# Substitutions in a helical minibinder against a Bacillaceae XRE family regulator

The binder covered two neighboring stretches of an XRE family transcriptional regulator from Bacillaceae: a tryptophan-bearing helix end with its following loop, and the C-terminal tail. This surface offered aromatic rings, charged side chains and exposed backbone. All structures were computed, and every statement about binding came from a predicted assessment of the interface, with nothing measured.

Target sequence: MENTLDLKKDMHNIYIKAKKECNYNASRYLQMISTNESPVTIARKLTISNTPTEGFTKLWEMGRLDLTVEALIYENEEYHKFFTEEELYFIKNKLSKYSYL

Starting binder (68 residues): NLAFILALAIAKILRKLLRQLFDLEAAGKADAETYRLRRIAQRELRRLRRYIRRERRRREREERRQNQ

This is the structural model for those sequences.
């Protein structure tokens, strides 16, 4: 079962929504997801970090953590198979820290 | 409606407070009261987020019904 194309499409969709609904143009994020690199590799880099990205913090301040890659992965169980249990726990804890959970 | 508007405003205030509390923690200036306030603000923000999410879904369903 190949879900990586679905993940790439969803990652692009949250970019579009952030631009339309929050007037937030995440150009560096768009550059990252527009490469030939695997969307799973990109999602891991963005979500499994000790310091929240500028994009995550901005969306949190706007009350739109639903538009983060962290929330995208957490809310869509079909993507959980791409991550270890430790990585998913890290994502869950981050979302809980910022009151998404 | 007034409750929804207030929930949005209060959630915004709580996020600003939380940002300040997180900054204190990152600077090594947090004490026990800082962590207590952080936990309270996080809990209340979660409650407001759940309410706001439910209310937005209700309003979106109502708009779709009125357009058809």
């Amino acid at each position: 079962m190949e879900n990586t194309l679905d993940l790439k499409k969803d990652m692009h969709n949250i970019y579009i929504k952030a631009k339309k609904e929050c007037n937030y143009n995440a150009s560096r994020y768009l550059q990252m997801i527009s490469t030939n690199e695997s969307p799973v590799t990109i999602a891991r880099k963005l979500t499994i970090s000790n310091t929240p990205t500028e994009g995550f913090t901005k969306l949190w301040e706007m009350g739109r953590l639903d538009l983060t890659v962290e929330a995208l992965i957490y809310e869509n169980e079909e993507y959980h198979k791409f991550f270890t249990e430790e990585e998913l726990y890290f994502i869950k804890n981050k979302l809980s820290k910022y009151s998404y959970l | 409606n007034l409750a929804f508007i207030l929930a949005l405003a209060i959630a915004k205030i709580l996020r600003k407070l939380l940002r300040q509390l997180f900054d204190l923690e990152a600077a090594g200036k947090a004490d026990a009261e800082t962590y207590r306030l952080r936990r309270i603000a996080q809990r209340e923000l979660r409650r407001l987020r759940r309410y706001i999410r439910r209310e937005r879904r209700r309003r979106e369903r109502e708009e779709r019904r009125q357009n058809q």

In the starting model, the binder's first helix set Arg15, Leu18, Arg19 and Phe22 against target Trp60. Its second helix ran Gln42, Leu45, Arg46 and Arg49 along the target's tail, from Lys97 to Leu101. Each variant was made from, and compared with, the best design up to that point, called the template. All substitutions were in the binder.

## Arg15→Met/Phe22→Trp

This pair was predicted to be strongly deleterious. Arg15 had hydrogen-bonded to the backbone of target Trp60 and Glu61, while Phe22 had rested against target Trp60, Lys97 and Tyr98. Methionine cannot donate such bonds and tryptophan needs more room, but the variant could not be placed reliably, leaving the cause uncertain.

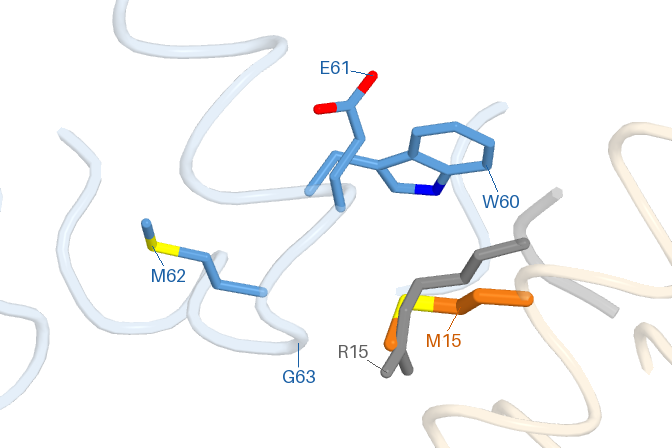
Arg15→Met near target Trp60, Glu61 and Gly63, with the old side chain gray, the new one orange and target residues blue. In every panel, a dashed line is a polar contact in that particular model; the description keeps to bonds found in a majority of the models.

## Arg15→Phe/Arg46→His

A large loss of binding was predicted for Arg15→Phe/Arg46→His. No dependable model of the complex emerged. Both arginines had bonded to target backbone, Arg15 at Trp60 and Glu61 and Arg46 at Leu101. Phenylalanine has no side-chain donor and histidine has less reach, so either could have contributed.

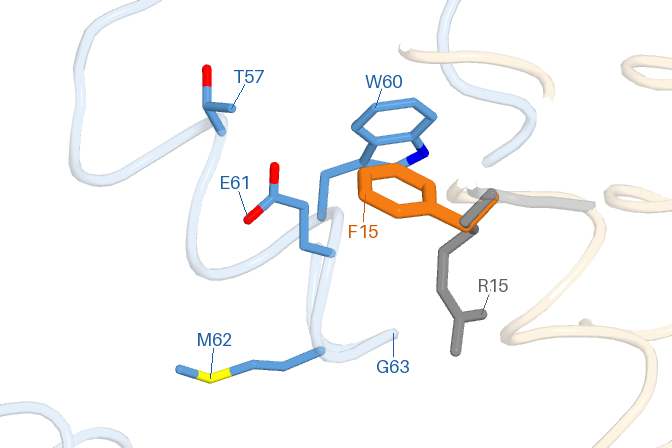
Arg15→Phe near target Trp60, Glu61 and Gly63, with the variant overlaid on the earlier pose.

## Arg46→Pro/Arg49→Glu

Together, these substitutions were predicted to be neutral, and the template was kept. Both arginines' bonds to the tail backbone disappeared, as did a bond from the Gln42 backbone to target Ser99. Pro46 lay against target Ser99 and Leu101, whereas Glu49 only grazed the target. Binder Arg53 took over the bond to the Tyr100 backbone, which may have compensated.

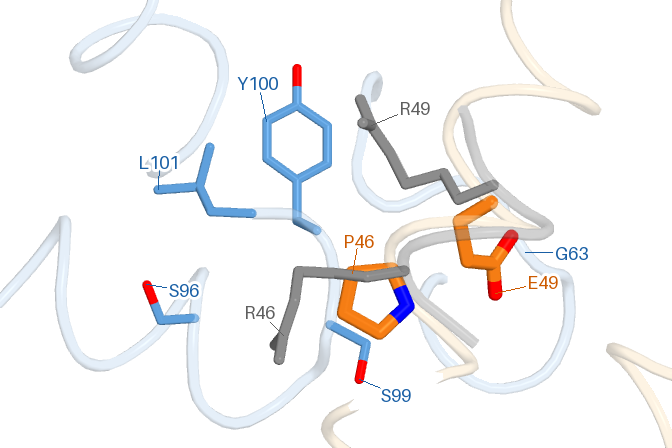
Arg46→Pro/Arg49→Glu beside target Ser99, Tyr100 and Leu101.

## Phe22→Tyr/Arg46→Asn

This variant was expected to hurt binding severely. Its position on the target was too uncertain for contacts to be read. Tyrosine added a hydroxyl to a ring that had nestled among target Trp60, Lys97 and Tyr98, and asparagine shortened the side chain that had reached Leu101. Their effects could not be separated.

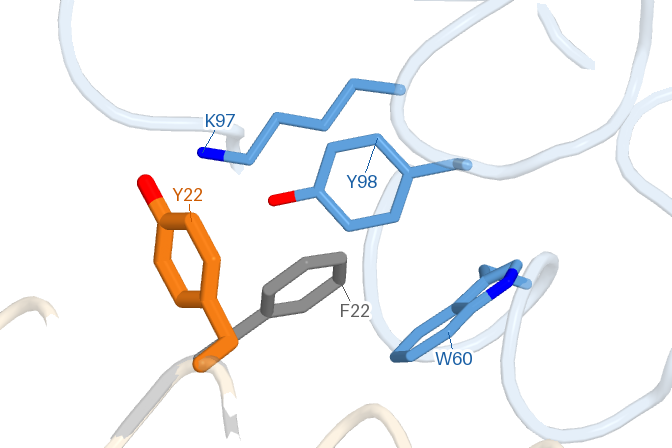
Phe22→Tyr near target Trp60, Lys97 and Tyr98, with the variant superimposed on the earlier pose.

## Leu18→Met/Arg49→His

Leu18→Met/Arg49→His was predicted to be beneficial and became the template. Met18, like leucine, leaned on target Trp60. His49 bonded to the backbone of target Ser99, where arginine had bonded to that of Tyr100. Binder Arg53 took up Tyr100, and Gln42 gained a bond to the backbone of target Ser96. The shorter residue at 49 may have let the second helix engage more of the tail.

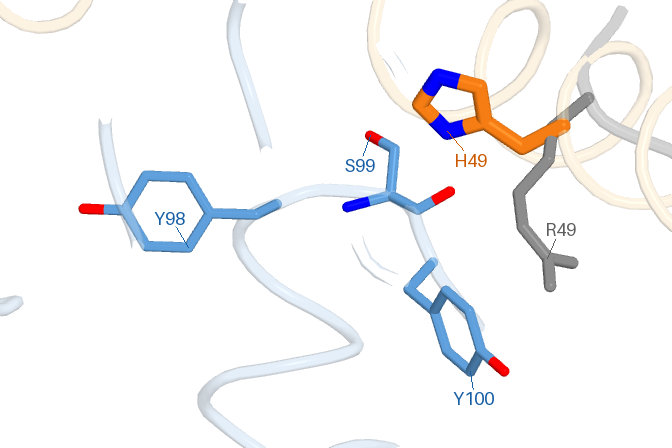
Arg49→His beside target Tyr98, Ser99 and Tyr100.

## Phe22→Tyr/Leu45→Ile

The prediction for this pair was strongly deleterious. Tyr22 still touched target Trp60 and bonded to the Lys97 backbone, but no longer packed against Lys97 or Tyr98. Ile45 only brushed target Ser99, which leucine had covered. Binder residues 15, 18 and 19 all lost their packing with Trp60, suggesting that the new hydrogen bond came at the expense of nonpolar fit.

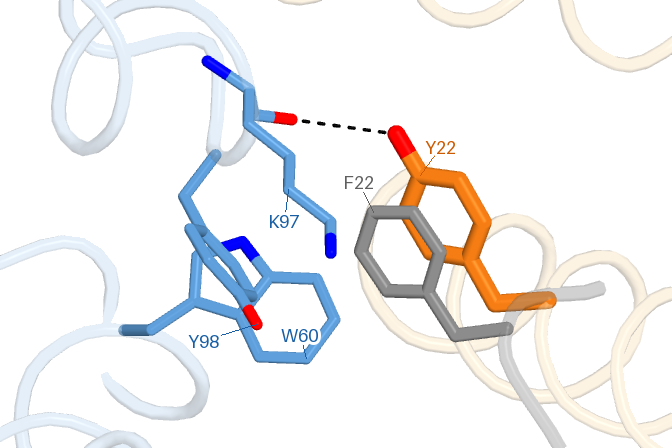
Phe22→Tyr beside target Trp60, Lys97 and Tyr98.

## Arg19→Leu/Gln42→Lys

These substitutions were expected to hurt. Leu19 gave up the salt bridge to target Glu61, although it touched Trp60, Lys97 and Tyr98. Lys42 bonded to the backbone of target Leu101 in place of glutamine's bonds to Ser96, Lys97 and Ser99, and binder Arg46 lost a bond to Ser96. Disruption of this network along the tail was a plausible cause.

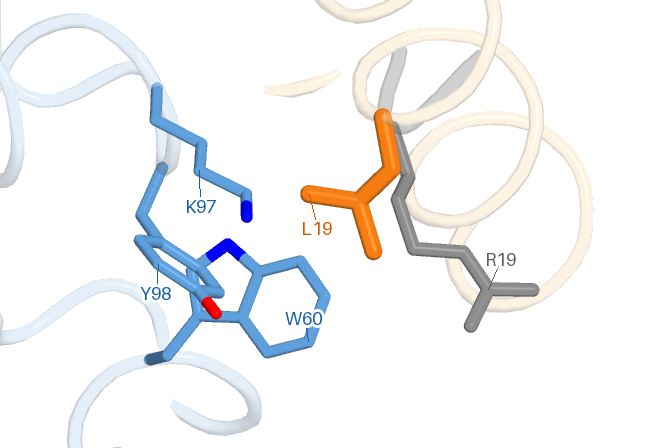
Arg19→Leu near target Trp60, Lys97 and Tyr98, with the old binder overlaid on the new pose.

## Arg19→Ile/Arg46→Val

Binding was predicted to suffer greatly from Arg19→Ile/Arg46→Val. The binder shifted on the target, and Ile19 lost the salt bridge to target Glu61 while scarcely reaching Trp60. Val46 still lay against target Ser99 and Leu101 but could not reproduce arginine's backbone bonds. Both new residues are β-branched, a shape that helices accommodate poorly, which may have added to the cost.

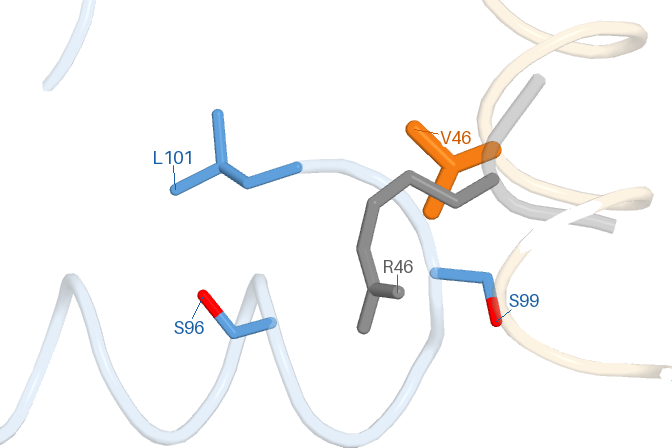
Arg46→Val beside target Ser96, Ser99 and Leu101.

## Leu6→Ile/Met18→Leu

This conservative pair was predicted to be deleterious. Position 6 stayed clear of the target, and Leu18 contacted target Trp60 as methionine had. Binder Gln42 and Arg46, however, both lost their bonds to the backbone of target Ser96. The residue at 18 may therefore have influenced how the other helix sat.

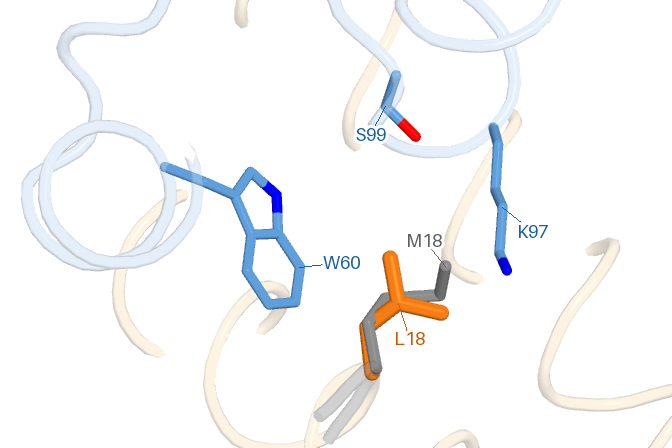
Met18→Leu near target Trp60, Lys97 and Ser99.

## Arg19→Ala/His49→Asn

Arg19→Ala/His49→Asn was expected to help and was carried forward. Ala19 kept contact with target Trp60 without the salt bridge to Glu61, so that bridge appeared dispensable. Asn49 preserved the bond to the backbone of target Ser99 with a smaller side chain, and binder Arg56 gained one to the backbone of target Gly63. Less bulk may have eased the fit at either site.

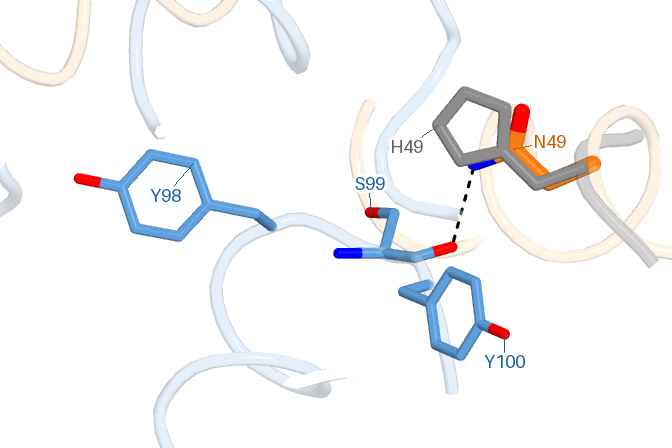
His49→Asn beside target Tyr98, Ser99 and Tyr100.

## Arg15→His/Glu60→Gln

The models marked this variant as strongly deleterious. His15 bonded to the backbone of target Trp60 but no longer to that of Glu61, and binder Met18 came away from Trp60. Neutralizing binder Glu60 removed a likely repulsion with target Glu21, and binder Arg56 formed a salt bridge with target Asp66. These gains apparently could not offset the loosened first helix.

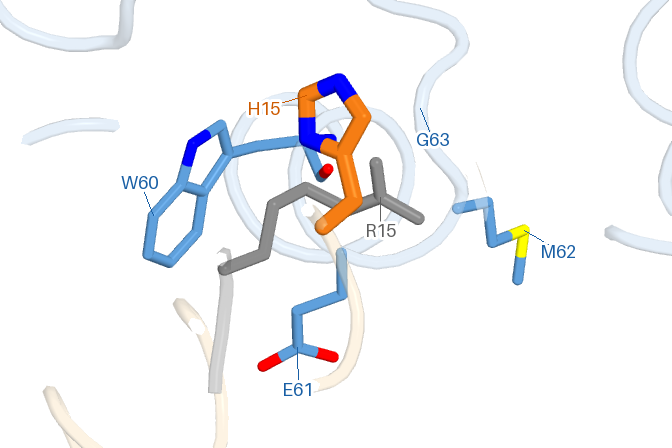
Arg15→His beside target Trp60, Glu61 and Gly63.

## Phe22→Val/Glu60→Lys

These changes were expected to hurt considerably. Val22 made no lasting contact where phenylalanine had met target Trp60, Lys97 and Tyr98, and binder Met18 and Ala19 also left Trp60. Binder Lys60 formed no persistent pair with target Glu21, despite its opposite charge. Valine was probably too small to hold the nonpolar cluster together.

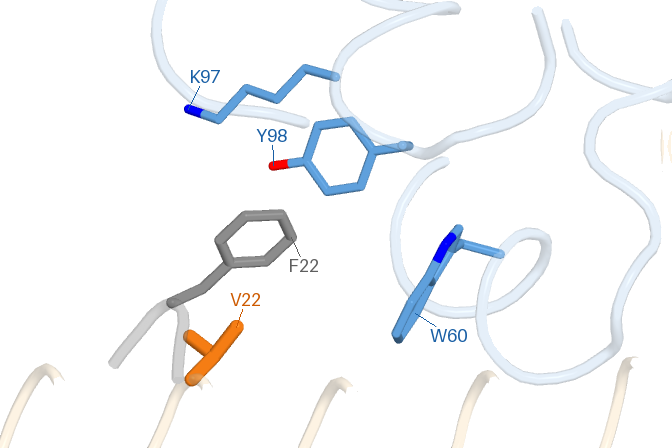
Phe22→Val near target Trp60, Lys97 and Tyr98.

## Met18→Leu/Asn49→Tyr

A strongly deleterious effect was predicted for this combination. Tyr49 spread over target Gly63, Ser99 and Tyr100 but forfeited the bond to the Ser99 backbone. Leu18 stayed on target Trp60, while binder Gln42 and Arg46 again lost their bonds to Ser96. A large ring at 49 seemed a poor replacement for a compact hydrogen-bond donor.

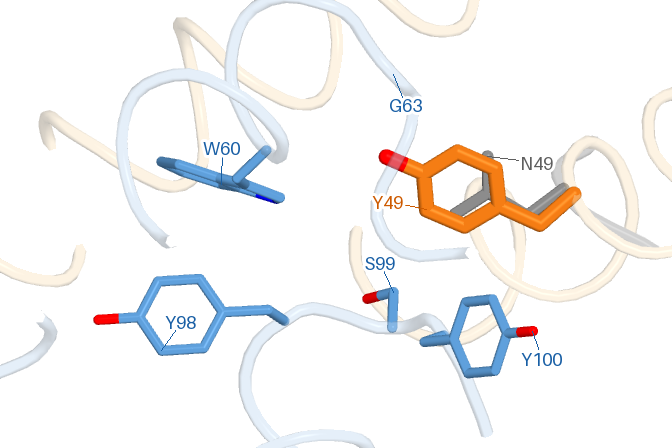
Asn49→Tyr among target Gly63, Ser99 and Tyr100.

## Ala26→Asp/Thr34→Glu

This pair was predicted to be beneficial and gave the next template. Neither position had a persistent target contact before or after, and the only change at the interface was the loss of binder Arg56's bond to target Gly63. The contacts did not explain the gain. An indirect effect of adding negative charge to an arginine-rich binder was possible.

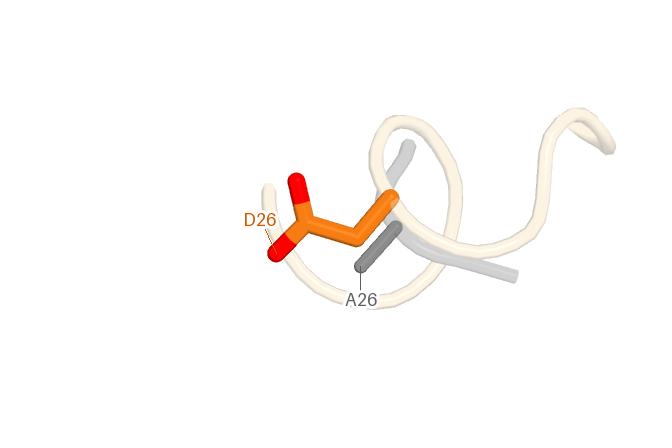
Ala26→Asp, with no target residue close enough to be drawn.

## Gln42→Asn/Arg46→Tyr

Gln42→Asn/Arg46→Tyr was expected to hurt. Asn42 retained glutamine's bonds to target Ser96, Lys97 and Ser99 and added a side-chain bond to Ser99. Tyr46 lay along target Ser99, Tyr100 and Leu101 but lacked arginine's bonds to the Ser96 and Leu101 backbone. That loss was the more visible liability, though neither change was tested alone.

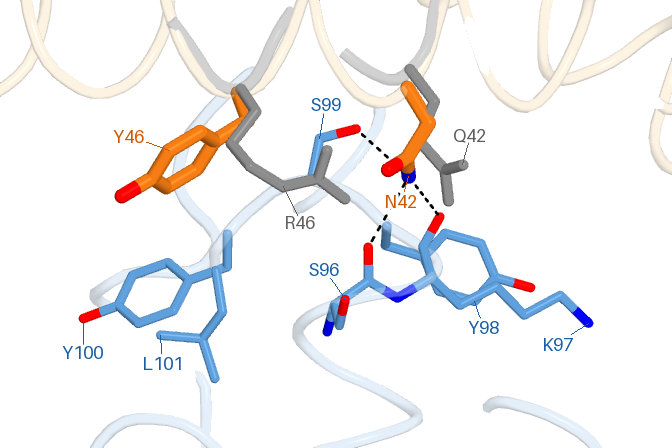
Gln42→Asn/Arg46→Tyr along the target tail from Ser96 to Leu101.

## Arg38→Ile/Ile40→Ala

The predicted effect of these second-helix substitutions was deleterious. Neither site engaged the target in either design, yet binder Gln42 lost its bond to target Ser96 and Arg53 stopped packing against target Tyr100. The changes may have altered the support for the helix that faced the tail.

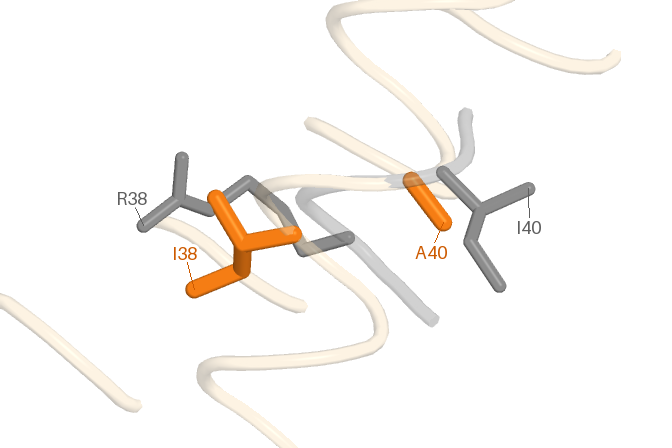
Arg38→Ile/Ile40→Ala, with no target residue near enough to show.

## Ile5→Met/Met18→Leu

This variant was predicted to be neutral and was not adopted. Position 5 remained away from the target, and Leu18 kept the contact with target Trp60. Binder Gln42 once more lost its bond to target Ser96, but Arg46 retained its own. Any advantage of methionine at 18 thus seemed to depend on context.

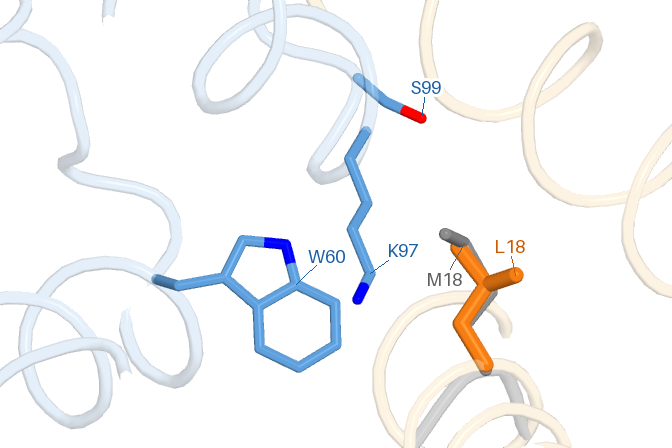
Met18→Leu beside target Trp60, Lys97 and Ser99.

## Met18→Phe/Glu60→Leu

Met18→Phe/Glu60→Leu was expected to hurt badly. The complex could not be modelled with confidence. A rigid ring may have crowded target Trp60 where flexible methionine had fitted, although the removal of binder Glu60, which had lain near target Glu21, could also have mattered.

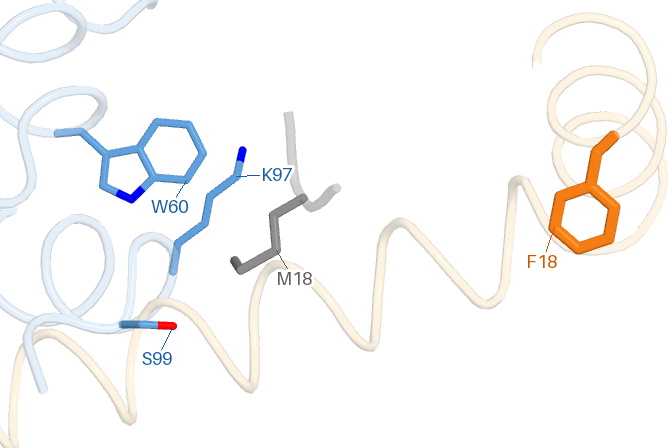
Met18→Phe near target Trp60, Lys97 and Ser99, with the variant placed on the earlier pose.

## Arg15→Leu/Leu45→Val

This pair was predicted to be highly deleterious. No trustworthy binding arrangement was found. Leucine could not supply Arg15's bonds to the backbone of target Trp60 and Glu61, and valine shortened the side chain that had rested on target Ser99. Either might have unseated the binder.

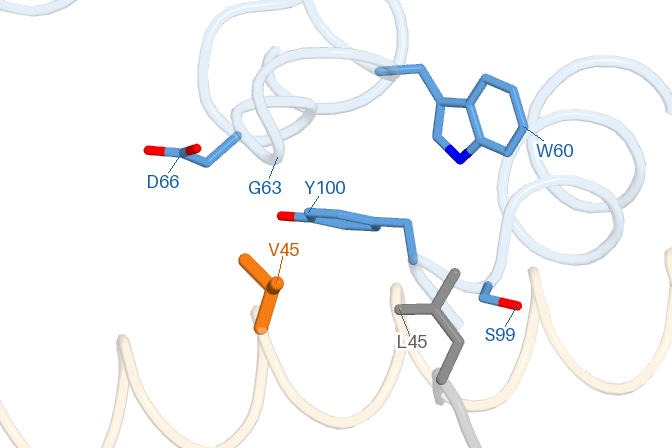
Leu45→Val near target Trp60, Gly63 and Ser99, with the variant overlaid on the earlier pose.

## The final design

The best design was the template obtained with Ala26→Asp/Thr34→Glu. Relative to the start, it carried Leu18→Met/Arg19→Ala/Ala26→Asp/Thr34→Glu/Arg49→Asn. It was predicted to bind far better, and its interface was modelled with confidence.

Final sequence: NLAFILALAIAKILRKLMAQLFDLEDAGKADAEEYRLRRIAQRELRRLNRYIRRERRRREREERRQNQ

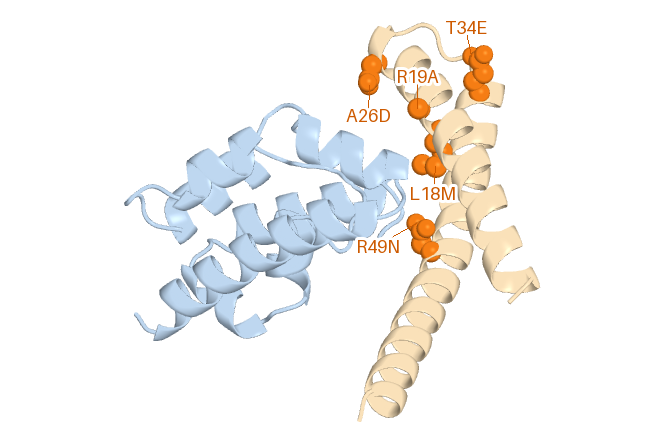
The final complex, with the target pale blue, the binder pale orange and side chains that differ from the start as orange spheres.

## What the predictions favored at this site

Because substitutions came in pairs, the preferences for single positions were inferences. Around target Trp60, the predictions favored arginine at binder position 15, bonding to the backbone at the end of the target helix, and phenylalanine at 22, lying against Trp60, Lys97 and Tyr98. Every variant that replaced either was predicted to be far worse. Flexible methionine at 18, or in some settings leucine, and small alanine at 19 completed this patch.

Along the target's tail, the predictions favored hydrogen-bond donors for the backbone: Gln42 for Ser96 and Lys97, Arg46 for Ser96 and Leu101, a compact residue such as asparagine at 49 for Ser99, and Arg53 for Tyr100. Leu45 supplied nonpolar contact with Ser99. Arg46 was replaced without predicted cost only by proline, alongside Glu49. Away from the interface, the acidic pair at 26 and 34 was favored for unclear reasons.

The changes to avoid, according to the predictions, were an aromatic ring at 18, tyrosine at 49, β-branched residues at 19, 22, 45 or 46, and most exchanges of backbone hydrogen bonds for packing alone. Relieving the like-charge approach between binder Glu60 and target Glu21 never made up for an accompanying change beside target Trp60.